# Minibinder mutants against a DUF4279 domain-containing protein

The target was a DUF4279 domain-containing protein from Cytophagales, possibly a single domain of it.

Target sequence: MKTGTLLNYVAYFQEWADNDPELTFFMFGSVELGLEAPRSHPDFNYPFAWLEQPTIISDSTGNHNFNEVFQSGISVLFDAPQDDHDAQIRAYDSALSILYRLQSKLHKDTKDGSIICEVTGIKKEAVSQLWLDSHYGFRMEFMATFNLSTVYKR

Starting binder sequence: KKVFFDPFGIYGELFKELGFSREFILKNMGDFNEIFEKFFEKAKSASLEDRDDFTDKFEDKFEELMRKMAENPGKYTMEDFYNEMMEFLQ

This is the structural model for those sequences.
């Protein structure tokens, strides 16, 4: 089992969410435990970010520098009434704005390569009413290659 | 404290390897989350090099104590595991 790579990956996004001025809740996990278990959490609130469990693709090229590609997605969701389209549009716009801040951070962190080597495959899609809740937002999927040189220092 | 960390997403394969039931992990979800919250809080304040070293030590300790619990049923409990992990994370 890979030591520390998943935990460091989660920590990166948790730190971003903690520093974001609008997000009130961050969760990491699978759909099975995602929105139902955290919603019973006493501190659950909107807007929240949900980082999915990733698919991790290891570099198979045979060079001695190993990179892990994290194929995953992160969603930002705001509450809005089911029959209030103006509120829903504002929820979509606000979620997208938060994800643009994340995209800007990802881009910044790829410039020096110390944290992230590459981010590709960024796509954003509107999402709503997961688990029949009245919430609206966006999901950003991505493929992020993290710099493992600092992880494999032993 | 406004986070949730799914222990199956982090250690699902370890739990399966050691033979812990899904019901046992769900029953103790709160304790696992407190351990992860403490870990991520400390990891967040560290440099990348210190974070990687701290993370490696956390994973070694977590697996060591989970395995101890699997190998000592009824004698080394979830409460013992929680207390030792929180002491490690002080």
């Amino acid at each position: 089992m890979k030591t520390g790579t998943l935990l460091n990956y989660v920590a990166y996004f948790q730190e971003w969410a903690d520093n974001d001025p609008e997000l009130t809740f961050f969760m990491f996990g699978s759909v099975e435990l995602g929105l139902e278990a955290p919603r019973s959490h006493p501190d659950f609130n909107y807007p929240f970010a949900w980082l999915e469990q990733p698919t991790i693709i290891s570099d198979s090229t045979g060079n001695h520098n190993f990179n892990e590609v994290f194929q995953s997605g992160i969603s930002v969701l705001f509450d809005a009434p089911q029959d209030d389209h103006d509120a829903q549009i504002r929820a979509y716009d606000s979620a997208l704005s938060i994800l643009y801040r994340l995209q800007s951070k990802l881009h910044k962190d790829t410039k020096d390569g110390s944290i992230i080597c590459e981010v590709t495959g960024i796509k954003k899609e509107a999402v709503s009413q997961l688990w029949l809740d009245s919430h609206y937002g966006f999901r950003m999927e991505f493929m992020a290659t993290f710099n493992l040189s600092t992880v494999y220092k032993r | 404290k406004k986070v949730f960390f799914d222990p199956f997403g982090i250690y699902g394969e370890l739990f399966k390897e050691l033979g812990f039931s899904r019901e046992f992990i769900l029953k103790n979800m709160g304790d696992f989350n407190e351990i992860f919250e403490k870990f991520f809080e400390k990891a967040k304040s560290a440099s990348l090099e210190d974070r990687d070293d701290f993370t490696d030590k956390f994973e070694d300790k977590f697996e060591e104590l989970m395995r101890k619990m699997a190998e000592n049923p009824g004698k080394y409990t979830m409460e013992d595991f929680y207390n030792e992990m929180m002491e490690f994370l002080q």

All structures and effects on binding described here were predicted by computation, and none was measured in a laboratory.

## 1. F4→A/F8→D/E49→K

The mutant F4→A/F8→D/E49→K was predicted to impair binding severely. In the starting binder, F4 lay on a strand, forming backbone hydrogen bonds with target F26 and F28 and resting its ring against target F25, M27 and P38. Binder F8, in the first helix, covered target L33, while E49 in the third had no consistent partner.

The mutant could not be placed reliably on the target. Removing both rings and putting a charge beside a leucine plausibly spoiled the hydrophobic fit, though the individual effects were not separated.

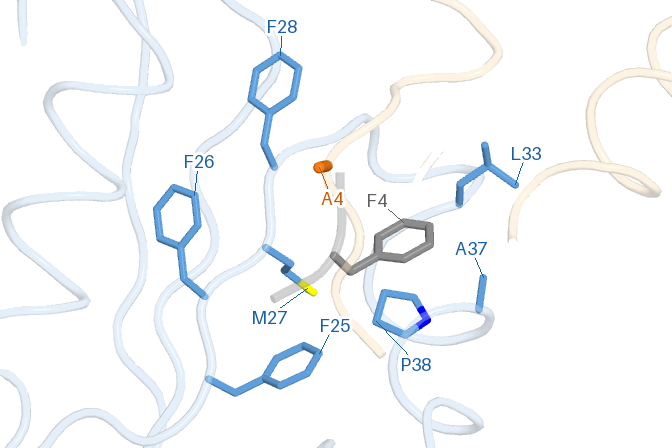
F4→A, laid onto the earlier design's pose near target F25, M27 and P38, with the old side chain in gray, the new one in orange and target residues in blue. Throughout, dashed lines are the polar contacts of just the one model drawn; the text follows the consensus of the predictions, so the two can differ.

## 2. V3→E/F5→Y/I10→V

Combining V3→E/F5→Y/I10→V gave a mutant far inferior to the starting design by the score. On the binder's strand, V3 had only grazed the target, whereas F5 had leaned against target V10, Q14 and F26. Binder I10, in the first helix, had met target L7 and F28.

No dependable binding mode emerged. A carboxylate and a hydroxyl may have been costly to bury near these largely nonpolar residues, but the shortening at position 10 was also in play.

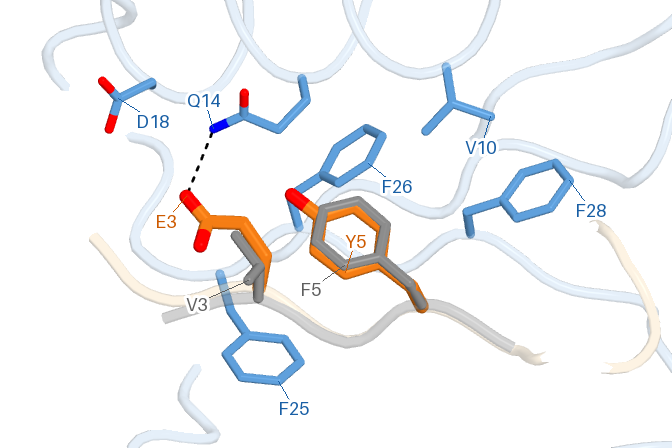
F5→Y and V3→E beside target V10, Q14, D18, F25, F26 and F28.

## 3. F4→K/D6→F

With F4→K/D6→F, the binder underperformed badly in silico. Its D6, in the loop after the strand, had continued the backbone pairing with target F28, touched G29 and L33, and hydrogen-bonded to the backbone of S30.

The mutant's position on the target was uncertain. Phenylalanine cannot accept a hydrogen bond as aspartate does, and lysine brought a charge to the greasy site of binder F4, so either change could have been responsible. The starting design remained the current lead.

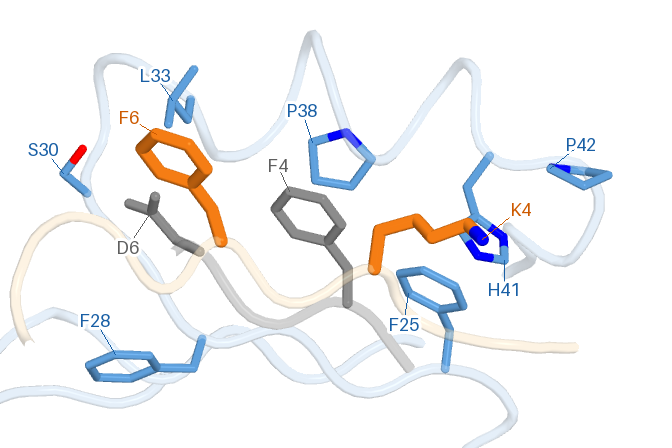
F4→K and D6→F, laid onto the earlier design's pose near target F25, F28, S30, L33 and P38.

## 4. L48→M/E59→D

The pair L48→M/E59→D, both in the binder's third helix, was predicted to improve binding. M48 touched target I115, as leucine had. D59 preserved the glutamate's contact with target T3 and its hydrogen bond to the backbone of G4, and also nestled against G4.

A short acidic side chain may have suited the start of the target's helix, where backbone amides tend to be exposed, although methionine could equally have contributed. This mutant became the current lead.

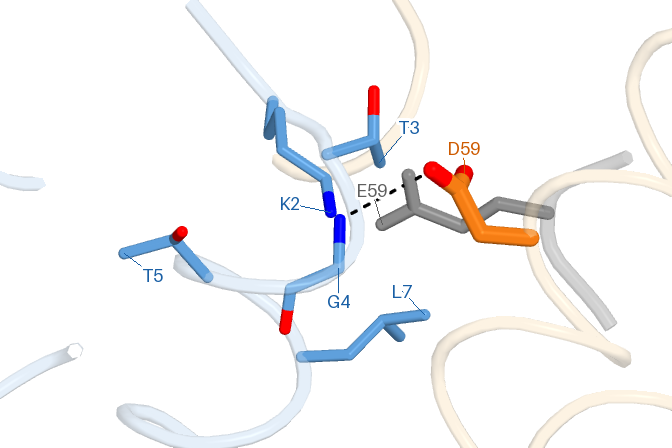
E59→D beside target K2, T3, G4, T5 and L7.

## 5. K1→R/F4→V/F8→Y

The mutations K1→R/F4→V/F8→Y were expected to reduce affinity sharply. In the current lead, the binder's terminal K1 had no regular partner, F8 lay against target L33, and F4 spread across target F25, M27, A37, P38 and H41.

The prediction did not settle on a trustworthy complex. Valine is hydrophobic and favors strands, but it was probably too short to span this surface. The accompanying mutations left that explanation unproven.

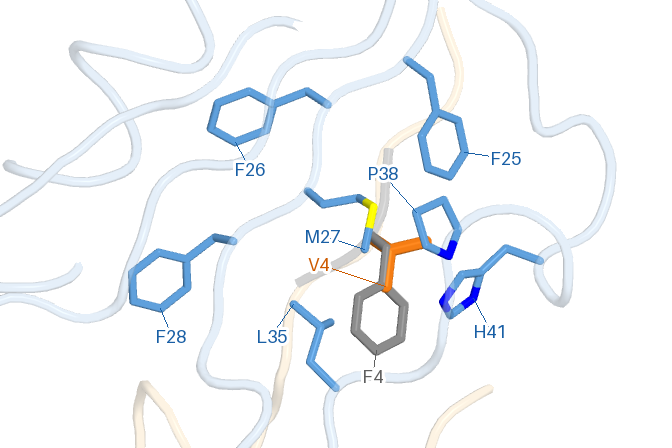
F4→V among target F25, F26, M27, F28, P38 and H41.

## 6. G9→Y

On its own, G9→Y made the binder much inferior by the score. The glycine, in the binder's first helix, had sat just within reach of target L6, F28 and Q53. With tyrosine there, no credible arrangement of the chains was found. The likeliest reading was that the gap was too narrow for an aromatic ring.

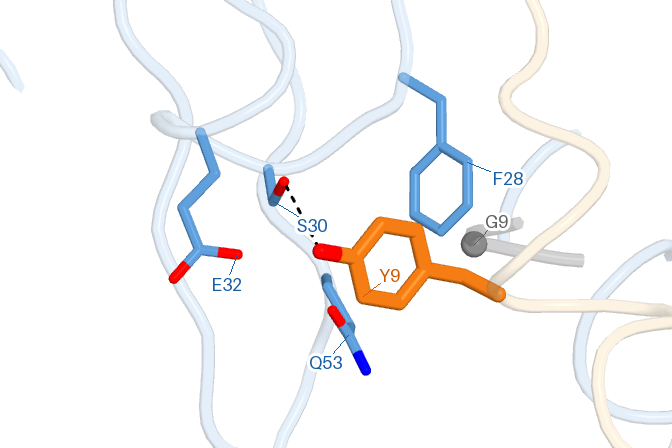
G9→Y near target F28, S30, E32 and Q53.

## 7. V3→M

The single mutant V3→M outperformed the current lead in silico. Valine had only skimmed target Q14, F25, F26 and H41. Methionine settled against Q14 and F26, and its backbone formed a hydrogen bond with H41.

Nearby, binder F5 shifted from target Q14 and F26 to L7 and F28, and binder I10 gained target L6. The longer, flexible side chain apparently filled space that valine could not reach and let its neighbors repack. M3 was carried forward.

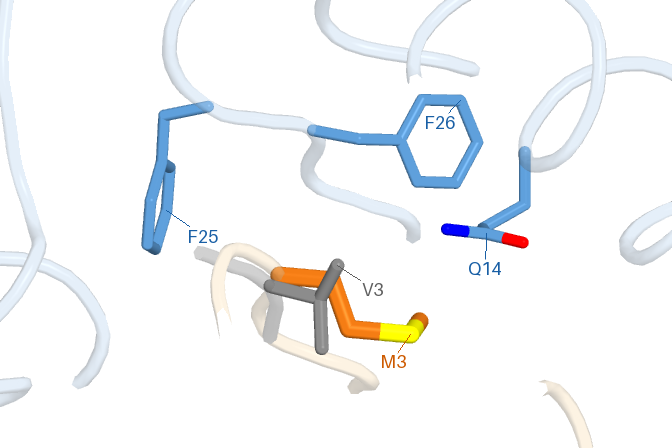
V3→M beside target Q14, F25 and F26.

## 8. M3→L/F4→Y/I10→A

Introducing M3→L/F4→Y/I10→A was predicted to impair binding. Binder L3 still met target Q14 and F26, but the hydrogen bonds from binder positions 3 and 37 to target H41 disappeared. Y4 kept the phenylalanine's contacts and added target M27.

The clearest loss was at binder position 10, where isoleucine had fitted against target T3, L6, L7 and F28, and alanine offered only a backbone hydrogen bond to T3. Emptying that hydrophobic site was a plausible cause, though it was not tested alone.

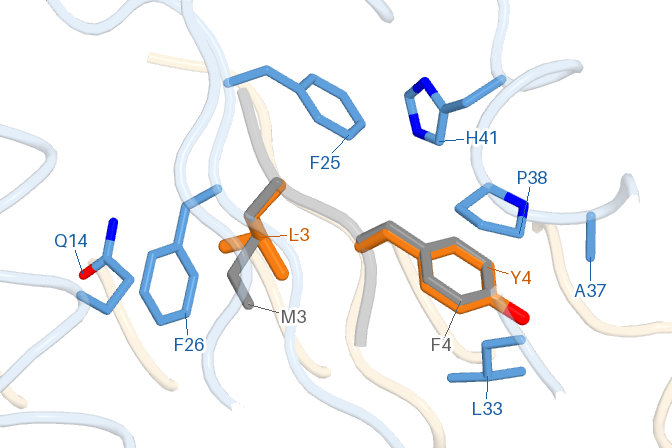
F4→Y and M3→L near target Q14, F25, F26, L33, A37, P38 and H41.

## 9. D6→Y/I10→T/Y11→D

A large drop in affinity was expected for D6→Y/I10→T/Y11→D, and the mutant could not be positioned with confidence. It lacked the aspartate at binder position 6, which had bonded to the backbone of target S30, and it carried a polar threonine at the site lined by target L6, L7 and F28. Binder Y11 had only brushed target T3 and L7, but replacing it may also have disturbed the binder's own fold.

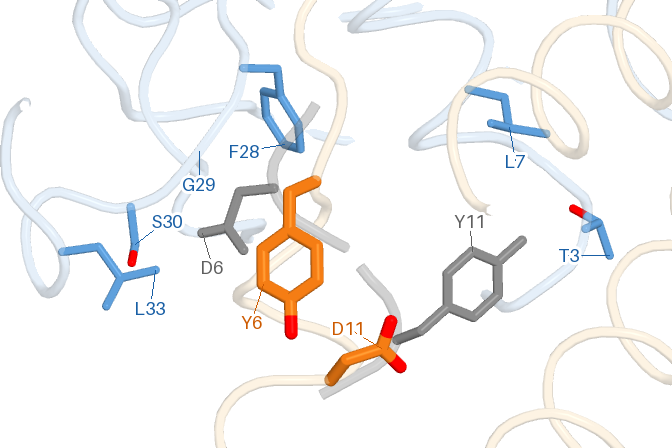
D6→Y and Y11→D near target T3, L7, F28, G29, S30 and L33.

## 10. K2→P

The mutation K2→P left predicted binding essentially unchanged. Located just before the binder's strand, proline retained the lysine's backbone hydrogen bond to target F26 and added contact with target F25 and D43. Binder K44 also came to rest against target D18. These extra contacts brought no clear benefit, and the current lead kept its lysine.

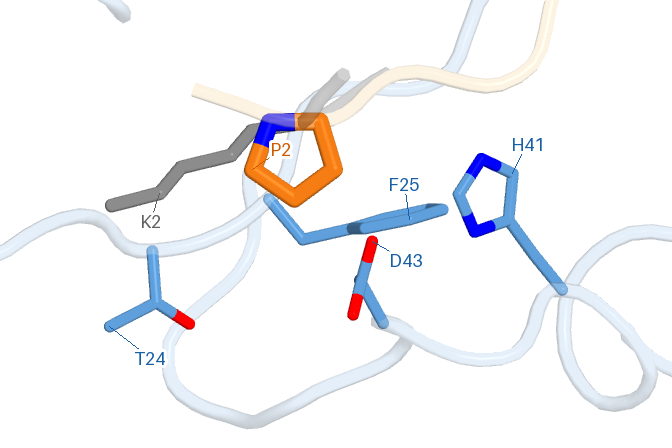
K2→P beside target T24, F25, H41 and D43.

## 11. K2→P/G9→A/I10→V

The triple mutant K2→P/G9→A/I10→V was superior by the score. Binder P2 again met target F25 and D43. A9 made firm contact with target F28 and Q53, which glycine had merely approached, while V10 held on to target T3, L6 and L7 but gave up F28.

Since proline alone had been neutral, the gain probably involved the first helix. Alanine stabilizes helices relative to glycine, and its methyl may have fitted a gap that could not take tyrosine, with valine perhaps making room. All three mutations entered the current lead.

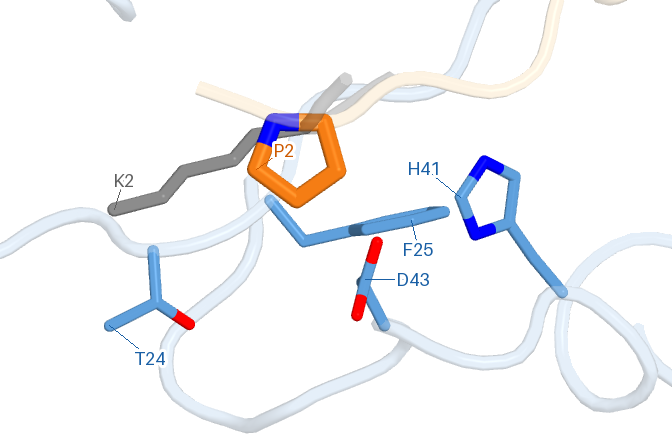
K2→P near target T24, F25, H41 and D43.

## 12. F4→W/A43→H/A46→L

Together, F4→W/A43→H/A46→L were expected to enhance affinity. Binder W4 maintained the backbone pairing with target F26 and F28 and the contacts with F25 and A37, exchanging L33 and P38 for M27. In the binder's second helix, H43 hydrogen-bonded to target N8 and touched A11, where alanine had made no lasting contact. Neither alanine nor leucine engaged the target from loop position 46.

The broad indole and the new polar contact were both reasonable sources of the gain, but neither was isolated. This mutant became the current lead.

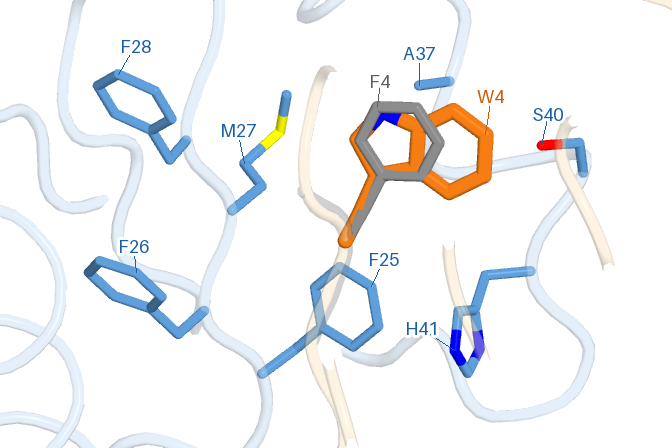
F4→W among target F25, F26, M27, F28, A37 and H41.

## 13. K44→E

The charge reversal K44→E performed about as well as the current lead in silico. The lysine, in the binder's second helix, had formed a salt bridge with target D18. Glutamate instead lay against the like-charged target E15 and D18, and binder D59 picked up contact with target G4.

The tolerance suggested that the salt bridge contributed little, perhaps because water screened the charges. The mutation was not retained.

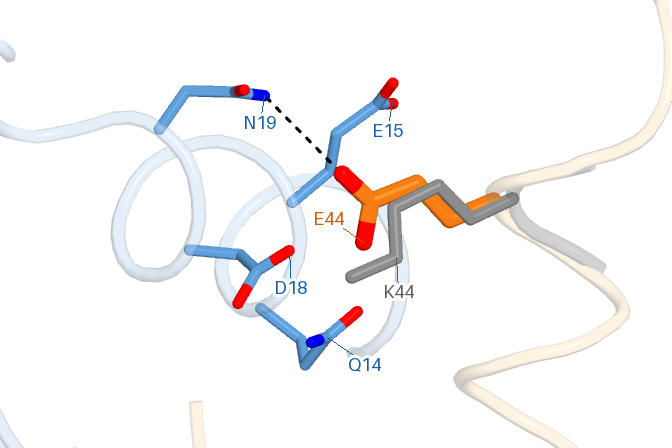
K44→E facing target Q14, E15, D18 and N19.

## 14. V10→F/R22→E

The mutant V10→F/R22→E underperformed in silico. In the current lead, binder V10 contacted target T3, L6, L7 and F28. Phenylalanine kept these partners and reached target V10 as well. In the second helix, binder E22 lost the arginine's glancing contact with target L33.

More contact therefore did not mean a better design. The ring may have crowded its site, or the charge reversal may have carried a cost of its own.

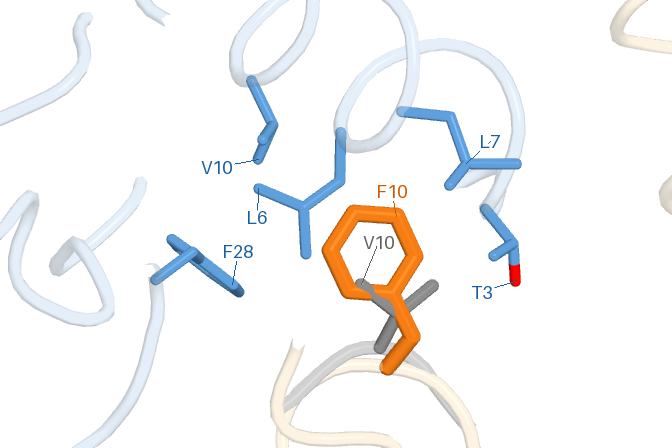
V10→F against target T3, L6, L7, V10 and F28.

## 15. K1→F/L26→M/K44→R

No appreciable change in affinity was expected from K1→F/L26→M/K44→R. By this stage, binder K1 hydrogen-bonded to the backbone of target A17, D18, D20 and L23. Phenylalanine replaced those bonds with packing against target A17, D18 and L23 through F26.

Binder R44 kept the salt bridge to target D18, bonded to Q14 and touched E15, while M26 lost a marginal contact with target L33. Gains and losses may have canceled, and the current lead stood.

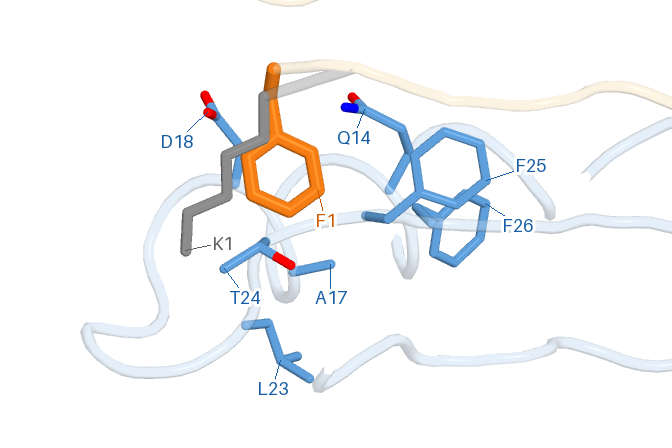
K1→F near target A17, D18, L23, T24, F25 and F26.

## 16. K1→Y/R22→F/M48→I

By the score, K1→Y/R22→F/M48→I was inferior to the current lead. Binder Y1 hydrogen-bonded to the backbone of target A17, L23, T24 and F25 and lay against the surrounding residues, but lacked the lysine's bonds to D18 and D20.

Binder F22 had no stable partner, I48 scarcely reached target I115, and W4 lost target M27. The thinner hydrophobic packing might have explained the decline, as might the change at the terminus.

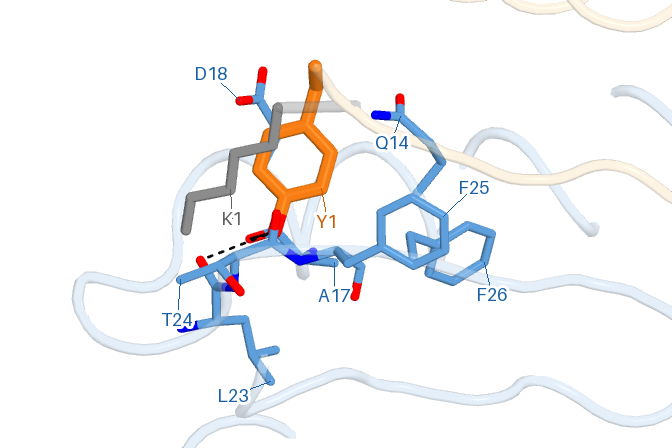
K1→Y beside target A17, D18, L23, T24, F25 and F26.

## 17. M3→V/W4→F/V10→L

The set M3→V/W4→F/V10→L was level with the current lead by the score. Binder V3 kept target F26 but lost Q14, and binder F5 moved back from target L7 and F28 to Q14 and F26. F4 regained target L33 and P38, while L10 contacted target L6, L7 and F28 but not T3. Binder D6 gained a hydrogen bond to target S30, and E37 lost its bond to target H41.

The earlier benefit of M3 thus seemed to depend on its neighbors, with more than one packing arrangement serving comparably. The mutations were not adopted.

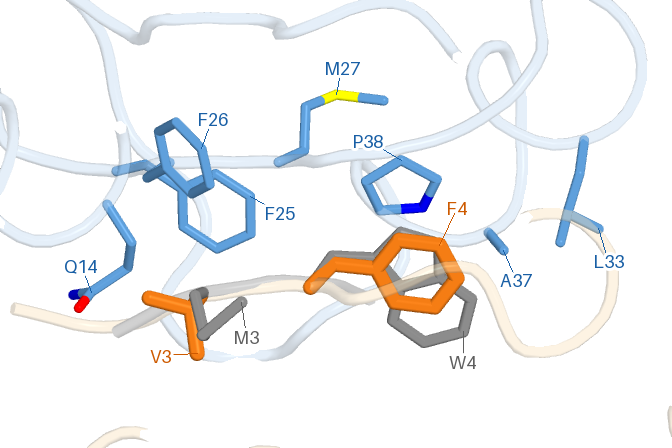
W4→F and M3→V near target Q14, F25, F26, M27, L33, A37 and P38.

## 18. K1→Y/F58→Y

Substituting K1→Y/F58→Y was predicted to impair binding. Binder Y1 again traded the lysine's bonds to target D18 and D20 for bonds to the backbone of T24 and F25. In the third helix, Y58 touched target L7 just as phenylalanine had.

The contacts offered no clear explanation. Both mutants carrying Y1 had underperformed, which cast suspicion on it, but a hydroxyl near target L7 could also have been unfavorable.

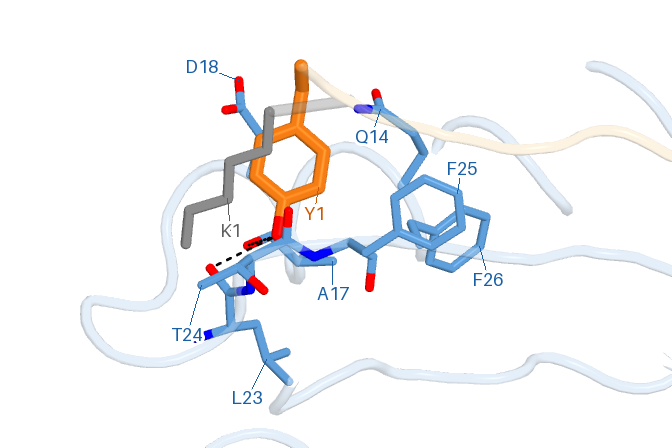
K1→Y near target Q14, A17, D18, L23, T24, F25 and F26.

## The final design and the target's preferences

The best design overall was mutant 12, which was far superior to the starting binder by the score and had a confidently predicted interface. It carried K2→P/V3→M/F4→W/G9→A/I10→V/A43→H/A46→L/L48→M/E59→D.

Final binder sequence: KPMWFDPFAVYGELFKELGFSREFILKNMGDFNEIFEKFFEKHKSLSMEDRDDFTDKFDDKFEELMRKMAENPGKYTMEDFYNEMMEFLQ

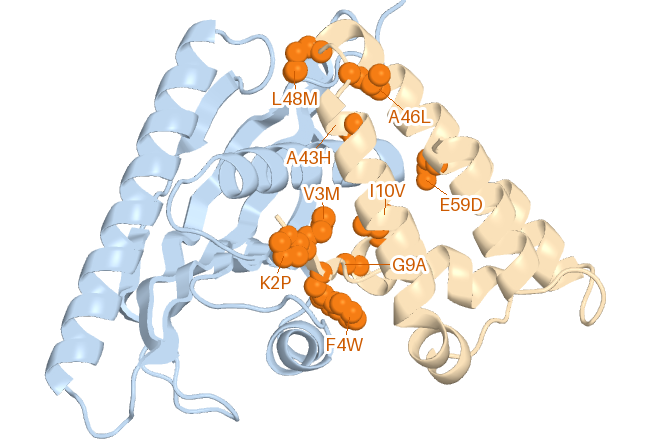
The whole final complex, with the target in pale blue, the binder in pale orange and side chains that differ from the start as orange spheres.

The predictions favored a binder that paired its backbone with target F26 and F28 through positions 2, 4 and 6. Along that segment, they preferred tryptophan or phenylalanine at position 4, over target F25, M27 and A37, and aspartate at 6, beside target S30. Methionine helped at position 3, although valine served with different neighbors. Binder F5 and F8 supplied further hydrophobic contact and were replaced only in mutants that fared very poorly.

Near target L6, L7 and F28, the favored residues were a small one, preferably alanine, at binder position 9 and a medium aliphatic one at 10. Binder F39, F40 and F58 covered target L7, V10 and A11, and M48 met target I115. Around this core, the best design used H43, D52 and T55 to hydrogen-bond with target N8, R51 to pair with target E15, and D59 to meet the start of the target's helix. Binder position 44 tolerated either charge.

The clearest thing to avoid was a bulky ring at binder position 9. On the weaker evidence of combined mutations, the predictions also disfavored small or charged residues at 4, aromatics at 6, alanine, threonine or phenylalanine at 10, tyrosine at 1, and new polar groups against the target's hydrophobic surface.